# Substitutions in a minibinder against LafD

The binder covered a long, helical surface of LafD, where leucine, isoleucine and methionine side chains lay among charged and polar groups. It was a 79-residue minibinder that rested its first helix along this surface, with further contacts from a second helix and the loop after it. All structures and binding outcomes described here came from computation, and none was measured.

Target sequence: MVSKHKVSPERFRHLAQLIHIATKTQDWHSLKRYDLQLRELLKVHKPYLKEPNFVGVIADVKAEHKAAIEALEKAMGELQTDMNVVNAQHERAQAYHLAMNLEY

Starting binder sequence: EEEEEEEEEEEERMRRLRLEVLETLAEILEGRAETVAFFGEEEAEEEAEEVLALVRRARRIISAYPLGLSAYRFVPSDD

A model of the two together, with the target as the first chain:
Amino acid sequence: MVSKHKVSPERFRHLAQLIHIATKTQDWHSLKRYDLQLRELLKVHKPYLKEPNFVGVIADVKAEHKAAIEALEKAMGELQTDMNVVNAQHERAQAYHLAMNLEY
Amino acid sequence: EEEEEEEEEEEERMRRLRLEVLETLAEILEGRAETVAFFGEEEAEEEAEEVLALVRRARRIISAYPLGLSAYRFVPSDD
């Protein structure tokens, strides 16, 4: 297939929609794929990014990209909290079993 | 008692899963930090640094959180 270097604002709009859905459904694997596609799209479109018919969709994609970063940060924080709680429960259970075995 | 052993093994499996997800999130954030640079210039640099700070925090937690706690337990039982 002959590669088309002329792309439309619709590819950015579509990708923004995909990123939005993946962010809302916490589909991290898709977010990874869409990020690679976004980076490639931006690279190829570098001379067109400031044209009037692109400015709106670039703003939309940037907003979704930022929302995705915020969702990833939130998921990371919640996961770290869960990991700390589980470890504390394990340490407490170990201490309890040890105390019970040392009872005379 | 046997059920408590299976519960502990499942908790270990869930713990490994959490670490795997955290590593995945860190990888995704690292890529998105790279993408931030393609949107702009000065503001992009500051935003990319904020995202990279999140990645470094996640990497430190992954490194400090020993997946090898279960491996250490298997290895010391060899001694």

Each mutant was made from the current lead, initially the starting design, and compared with it.

## 1. V21->I/L25->I

Both positions lay in the binder's first helix. V21 rested against target L79, and L25 against target W28, A75 and M76. The mutant outperformed the starting design in silico and became the current lead.

I21 stayed on target L79, while I25 kept target A75 and M76 and exchanged W28 for L72. In the second helix, binder R57 gained a salt bridge to target E73, and both it and binder I61 now touched target M76. The isoleucines may have fitted this hydrophobic patch more closely, though their effects could not be separated.

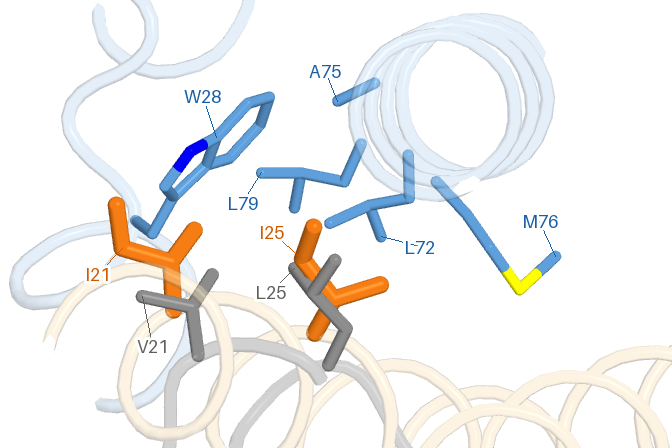
V21->I/L25->I beside target W28, L72, A75, M76 and L79, with old side chains in gray, new ones in orange and target residues in blue. Here and below, any dashes link polar atoms that lie close in one sampled model; some don't hold up in repeat predictions, and the text doesn't count them.

## 2. Y65->F

Binder Y65, in the loop after the second helix, lay against target M83 and N87. Predicted affinity was essentially unchanged, and the current lead was kept.

F65 held on to target M83 but no longer reached N87. The ring alone seemed sufficient here, with little owed to the hydroxyl.

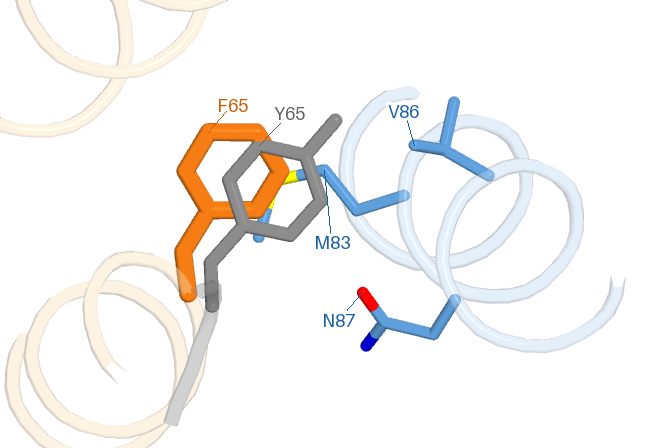
Y65->F near target M83, V86 and N87.

## 3. L29->V/V36->Q

In the first helix, binder L29 contacted target L72, and binder V36 only grazed target H65. Predicted affinity fell sharply, and the pair was discarded.

Neither new residue made a lasting contact. The binder shifted on the target, with its I25 leaving target A75 and its I28 leaving target W28. Valine was probably too short to reach the target's leucine, and it favors helices less than leucine does, but the polar glutamine may also have contributed.

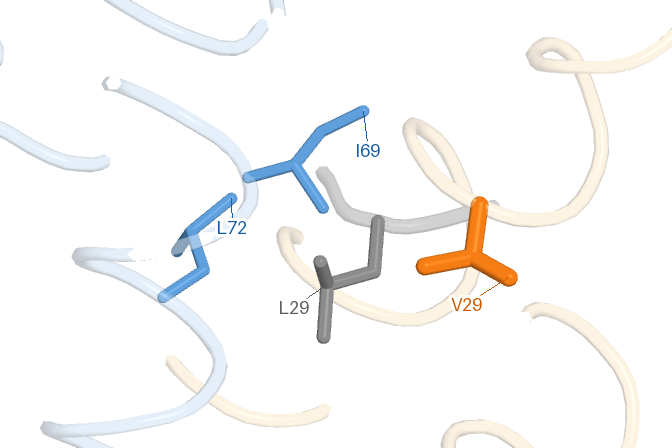
L29->V with target I69 and L72.

## 4. I61->R/Y72->D

Binder I61, in the second helix, sat against target M76, Q80 and M83, while binder Y72, in the following loop, touched target H90 and Q94. The combination was predicted to be severely damaging and was dropped.

R61 kept only target Q80, and D72 had no stable partner. Each substitution put a charge where a largely nonpolar side chain had covered the target. Losing either the methionine packing or the aromatic contact could have accounted for the result.

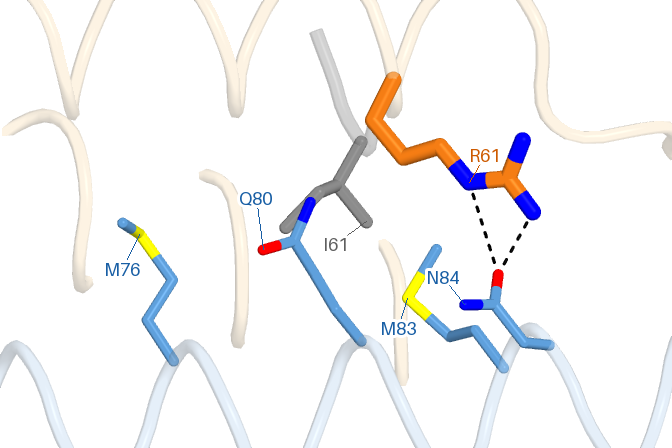
I61->R among target M76, Q80, M83 and N84.

## 5. F39->E/R57->I

Binder F39, at the end of the first helix, nestled among target L42, I58, V61, K62 and H65. Binder R57 formed a salt bridge with target E73, lay on M76 and hydrogen-bonded to Q80. This mutant underperformed the current lead by a wide margin in silico and was set aside.

E39 reached only target L42 and K62, and I57 lost hold of the target altogether. A carboxylate was likely a poor substitute for a ring in a mostly hydrophobic pocket, while isoleucine could offer none of arginine's polar bonds. The cost could not be divided between them.

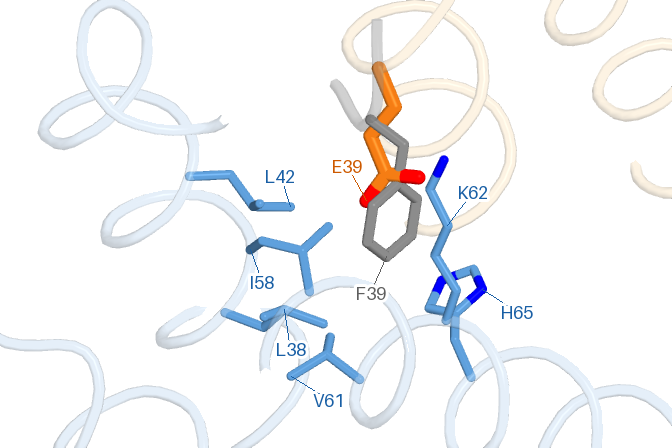
F39->E among target L38, L42, I58, V61, K62 and H65.

## 6. R15->L/I28->T

Binder R15, in the first helix, had only a marginal contact with target V86. Farther along, binder I28 touched target W28, K32 and L72. Predicted affinity rose, and both substitutions entered the current lead.

L15 settled onto target M83. T28 kept target K32 and L72, added L31 and hydrogen-bonded to the backbone of target W28, whose side of the interface also gained packing from binder T24 and I25. Leucine plausibly suited the methionine surface better than arginine, and threonine offered both a methyl for packing and a hydroxyl for bonding. Neither was tested alone.

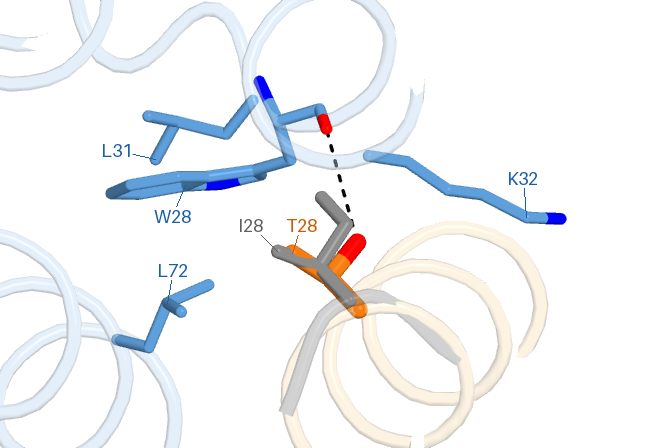
I28->T beside target W28, L31, K32 and L72.

## 7. E34->T/F39->Q

Binder E34, late in the first helix, lay against target R39, and binder F39 occupied its pocket of target L42, I58, V61, K62 and H65. The mutant underperformed in silico, so the current lead stood.

T34 still touched the target arginine, but Q39 merely brushed target K62. Emptying the pocket was the likelier cause. Both polar replacements for binder F39, charged and neutral, had now appeared in weaker predictions, although each came with a second substitution.

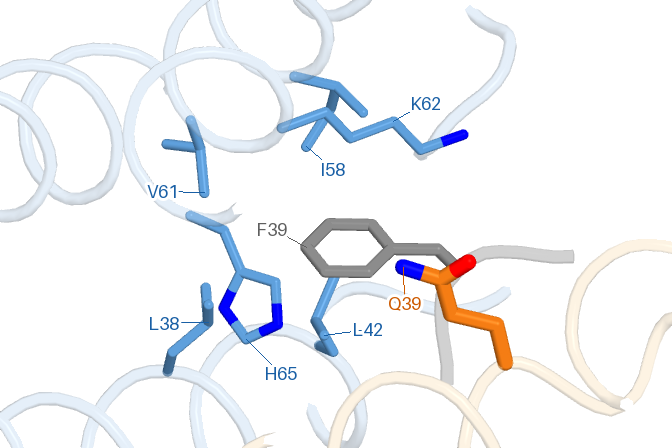
F39->Q with target L38, L42, I58, V61, K62 and H65.

## 8. E11->V/E41->D

Neither binder E11, in the first helix, nor binder E41, in the loop between the helices, had a persistent target contact in the current lead. The pair was predicted to be advantageous and was carried forward.

V11 packed against target H90, and D41 formed a salt bridge with target K62. Binder M14 also reached target V86, and binder E34 paired with target R39, although a salt bridge from binder R18 to target D82 disappeared. A nonpolar contact for the histidine ring and a better placed acid for the lysine may each have helped.

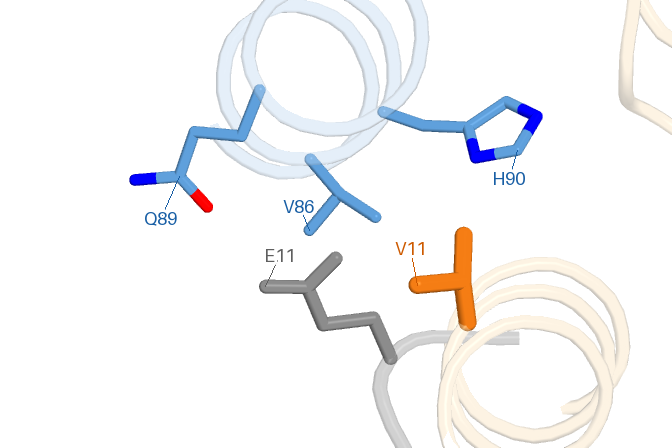
E11->V near target V86, Q89 and H90.

## 9. R32->A

Binder R32, in the first helix, was extensively engaged. It formed a salt bridge with target D35, hydrogen-bonded to target H65 and the backbone of L31, and lay against target A68 and I69. With alanine in its place, predicted affinity rose, and this mutant became the current lead.

A32 retained just a backbone hydrogen bond to target D35 and packing against target I69. The contacts did not explain the gain, which here belonged to a single substitution. Possibly the cost of confining and desolvating a long, charged side chain had outweighed its bonds, whereas alanine fitted easily and supported the helix.

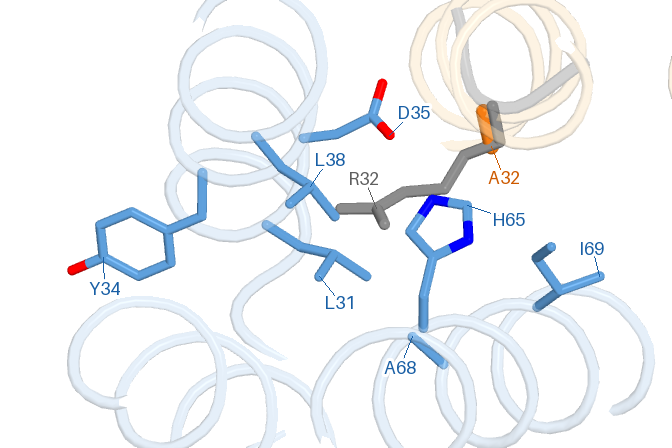
R32->A surrounded by target L31, Y34, D35, L38, H65, A68 and I69.

## 10. Y65->F/L67->K

In the current lead, binder Y65 rested on target M83 and N87 and hydrogen-bonded to N84. Its loop neighbor L67 had no regular target contact. The pair was predicted to be tolerated but brought no gain, and it was not adopted.

F65 packed against all of the tyrosine's partners without the hydrogen bond. K67 stayed clear of the target, which probably explained why its charge mattered little.

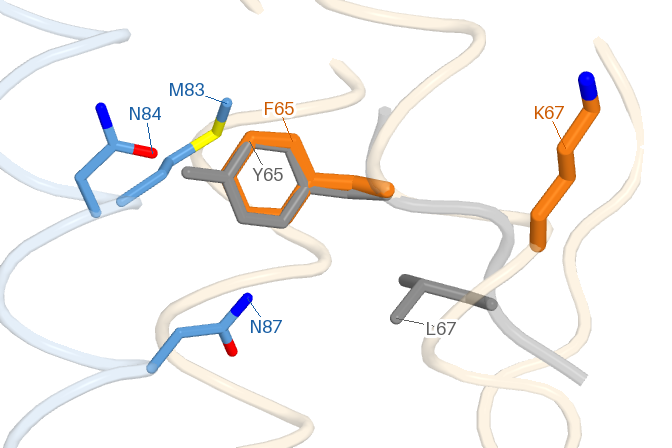
Y65->F/L67->K with target M83, N84 and N87.

## 11. Y65->F

This mutant removed only the hydroxyl of binder Y65, the group able to hydrogen-bond to target N84 while the ring lay on M83 and N87. It performed on a par with the current lead in silico, and tyrosine stayed.

F65 again contacted target M83, N84 and N87. Together with mutants 2 and 10, this suggested that the hydrogen bond was dispensable as long as the ring remained.

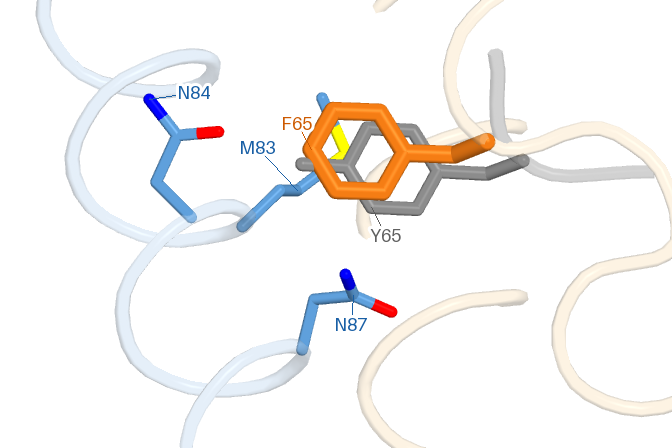
Y65->F against target M83, N84 and N87.

## 12. E27->Q

Binder E27, midway along the first helix, packed against target K32 and formed a salt bridge with it. Predicted affinity held level, leaving the current lead in place.

Q27 preserved the packing and hydrogen-bonded to the same lysine. A neutral polar partner apparently served about as well as a charged one.

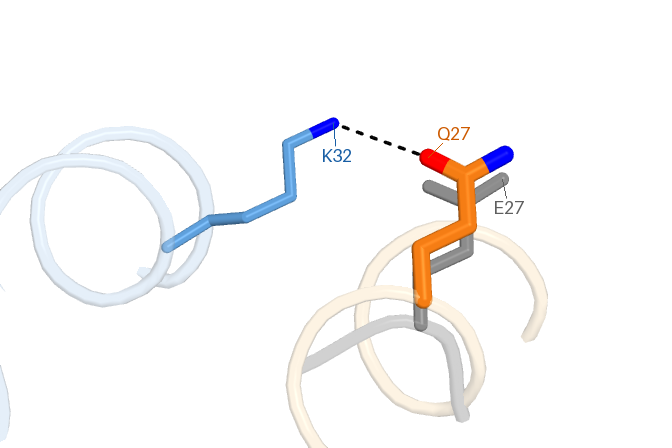
E27->Q next to target K32.

## 13. A37->L

Binder A37, near the end of the first helix, had no sustained contact with the target. Leucine was predicted to be tolerated, without benefit, and was not kept.

L37 found no partner either, so its extra hydrophobic surface presumably went unused. A salt bridge between binder E47 and target K62 vanished at no evident cost.

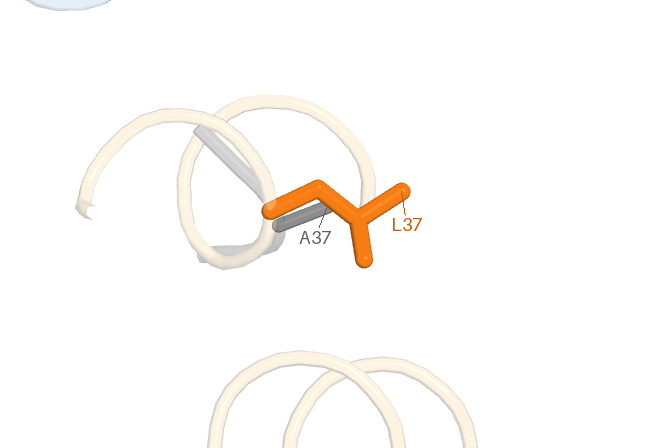
A37->L, with no target residue near enough to be drawn.

## 14. V36->I

Binder V36 only skimmed target H65 and I69. The mutant neither outperformed nor underperformed in silico, and valine remained.

I36 touched the same residues just as lightly. One more carbon seemed too little to turn this marginal contact into useful packing.

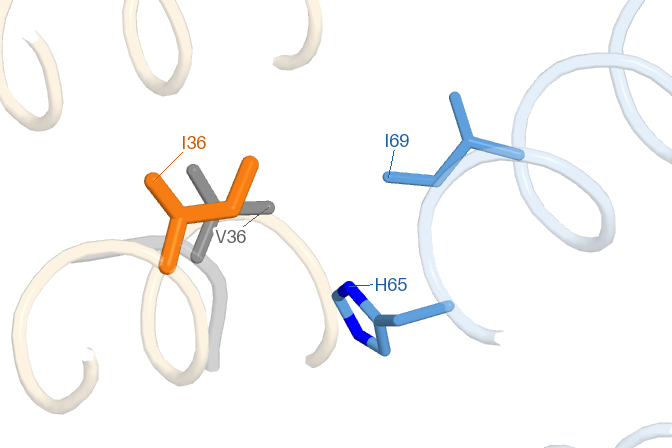
V36->I near target H65 and I69.

## 15. E23->D/F38->V

In the first helix, binder E23 made no consistent target contact, while binder F38 lay across target R39, L42 and K43. Predicted affinity hardly moved, and the current lead was retained.

D23 stayed off the target, and V38 kept all of the phenylalanine's partners. A small hydrophobic group appeared adequate for this site, formed by a leucine and long basic side chains.

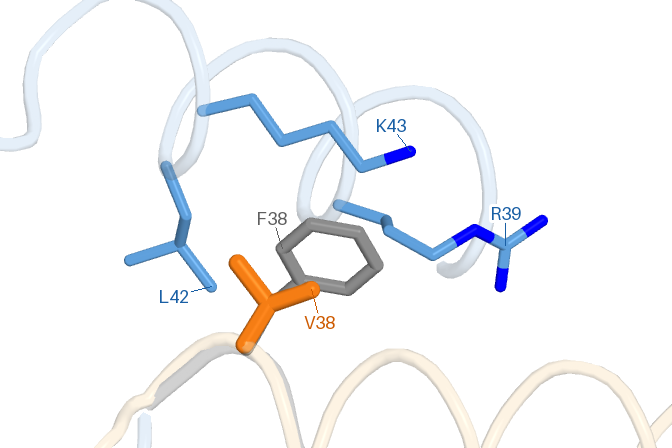
F38->V against target R39, L42 and K43.

## 16. E34->L/L54->I

Binder E34 packed on target R39 and formed a salt bridge with it. Binder L54, in the second helix, touched target E73 and M76. The substitutions were predicted to be neutral together and were not carried forward.

L34 kept the packing without the salt bridge, I54 kept the leucine's partners, and binder A58 gained contact with target M76. The charge at binder position 34 thus seemed optional, consistent with the loss in mutant 7 having come mainly from position 39.

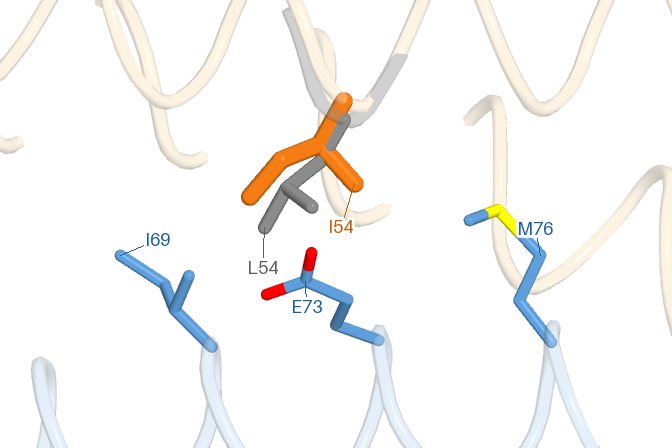
L54->I with target I69, E73 and M76.

## The best design

The overall best was mutant 9, which carried E11->V/R15->L/V21->I/L25->I/I28->T/R32->A/E41->D. It far outperformed the starting design in silico, and its interface was predicted with confidence.

Final binder sequence: EEEEEEEEEEVERMLRLRLEILETIAETLEGAAETVAFFGDEEAEEEAEEVLALVRRARRIISAYPLGLSAYRFVPSDD

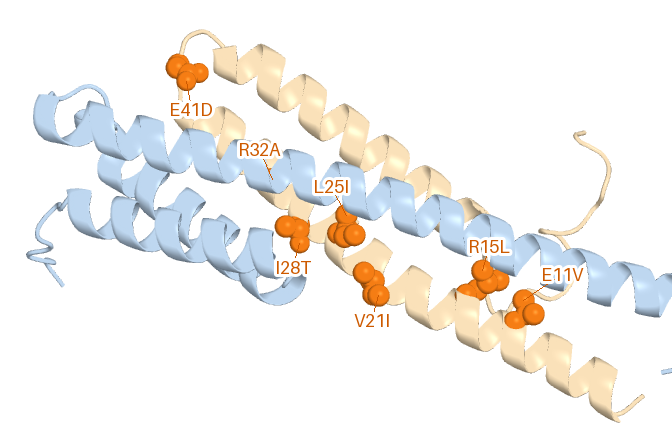
The whole final complex, with the target in pale blue, the binder in pale orange and side chains that differ from the start as orange spheres.

## What the predictions favored on this target

The predictions favored continuous nonpolar cover of the target strip from I69 through L72, M76, L79 and M83 to V86 and H90. Binder V11, L15, I21, L22, I25, L29 and I61 supplied much of it, with an aromatic ring, tyrosine or phenylalanine, at position 65. Binder F39 filled the pocket around target L42, I58 and V61. Small residues suited the stretch facing target L31, K32 and D35: alanine at binder position 32 beat a heavily bonded arginine, and threonine at 28 arrived in a favorable pair.

Polar contacts bordered this packing, with binder D41 meeting target K62, binder R57 meeting target E73, and binder T35 bonding to target D35 and R39. The salt bridges from binder positions 27 and 34 appeared replaceable, as did the ring at 38, and added bulk at 36 or 37 earned nothing.

The substitutions to avoid, all judged from paired mutants, were those that gave up established packing: a polar residue at binder position 39, a shorter one at 29, a charge at 61 or 72, or removal of the arginine at 57.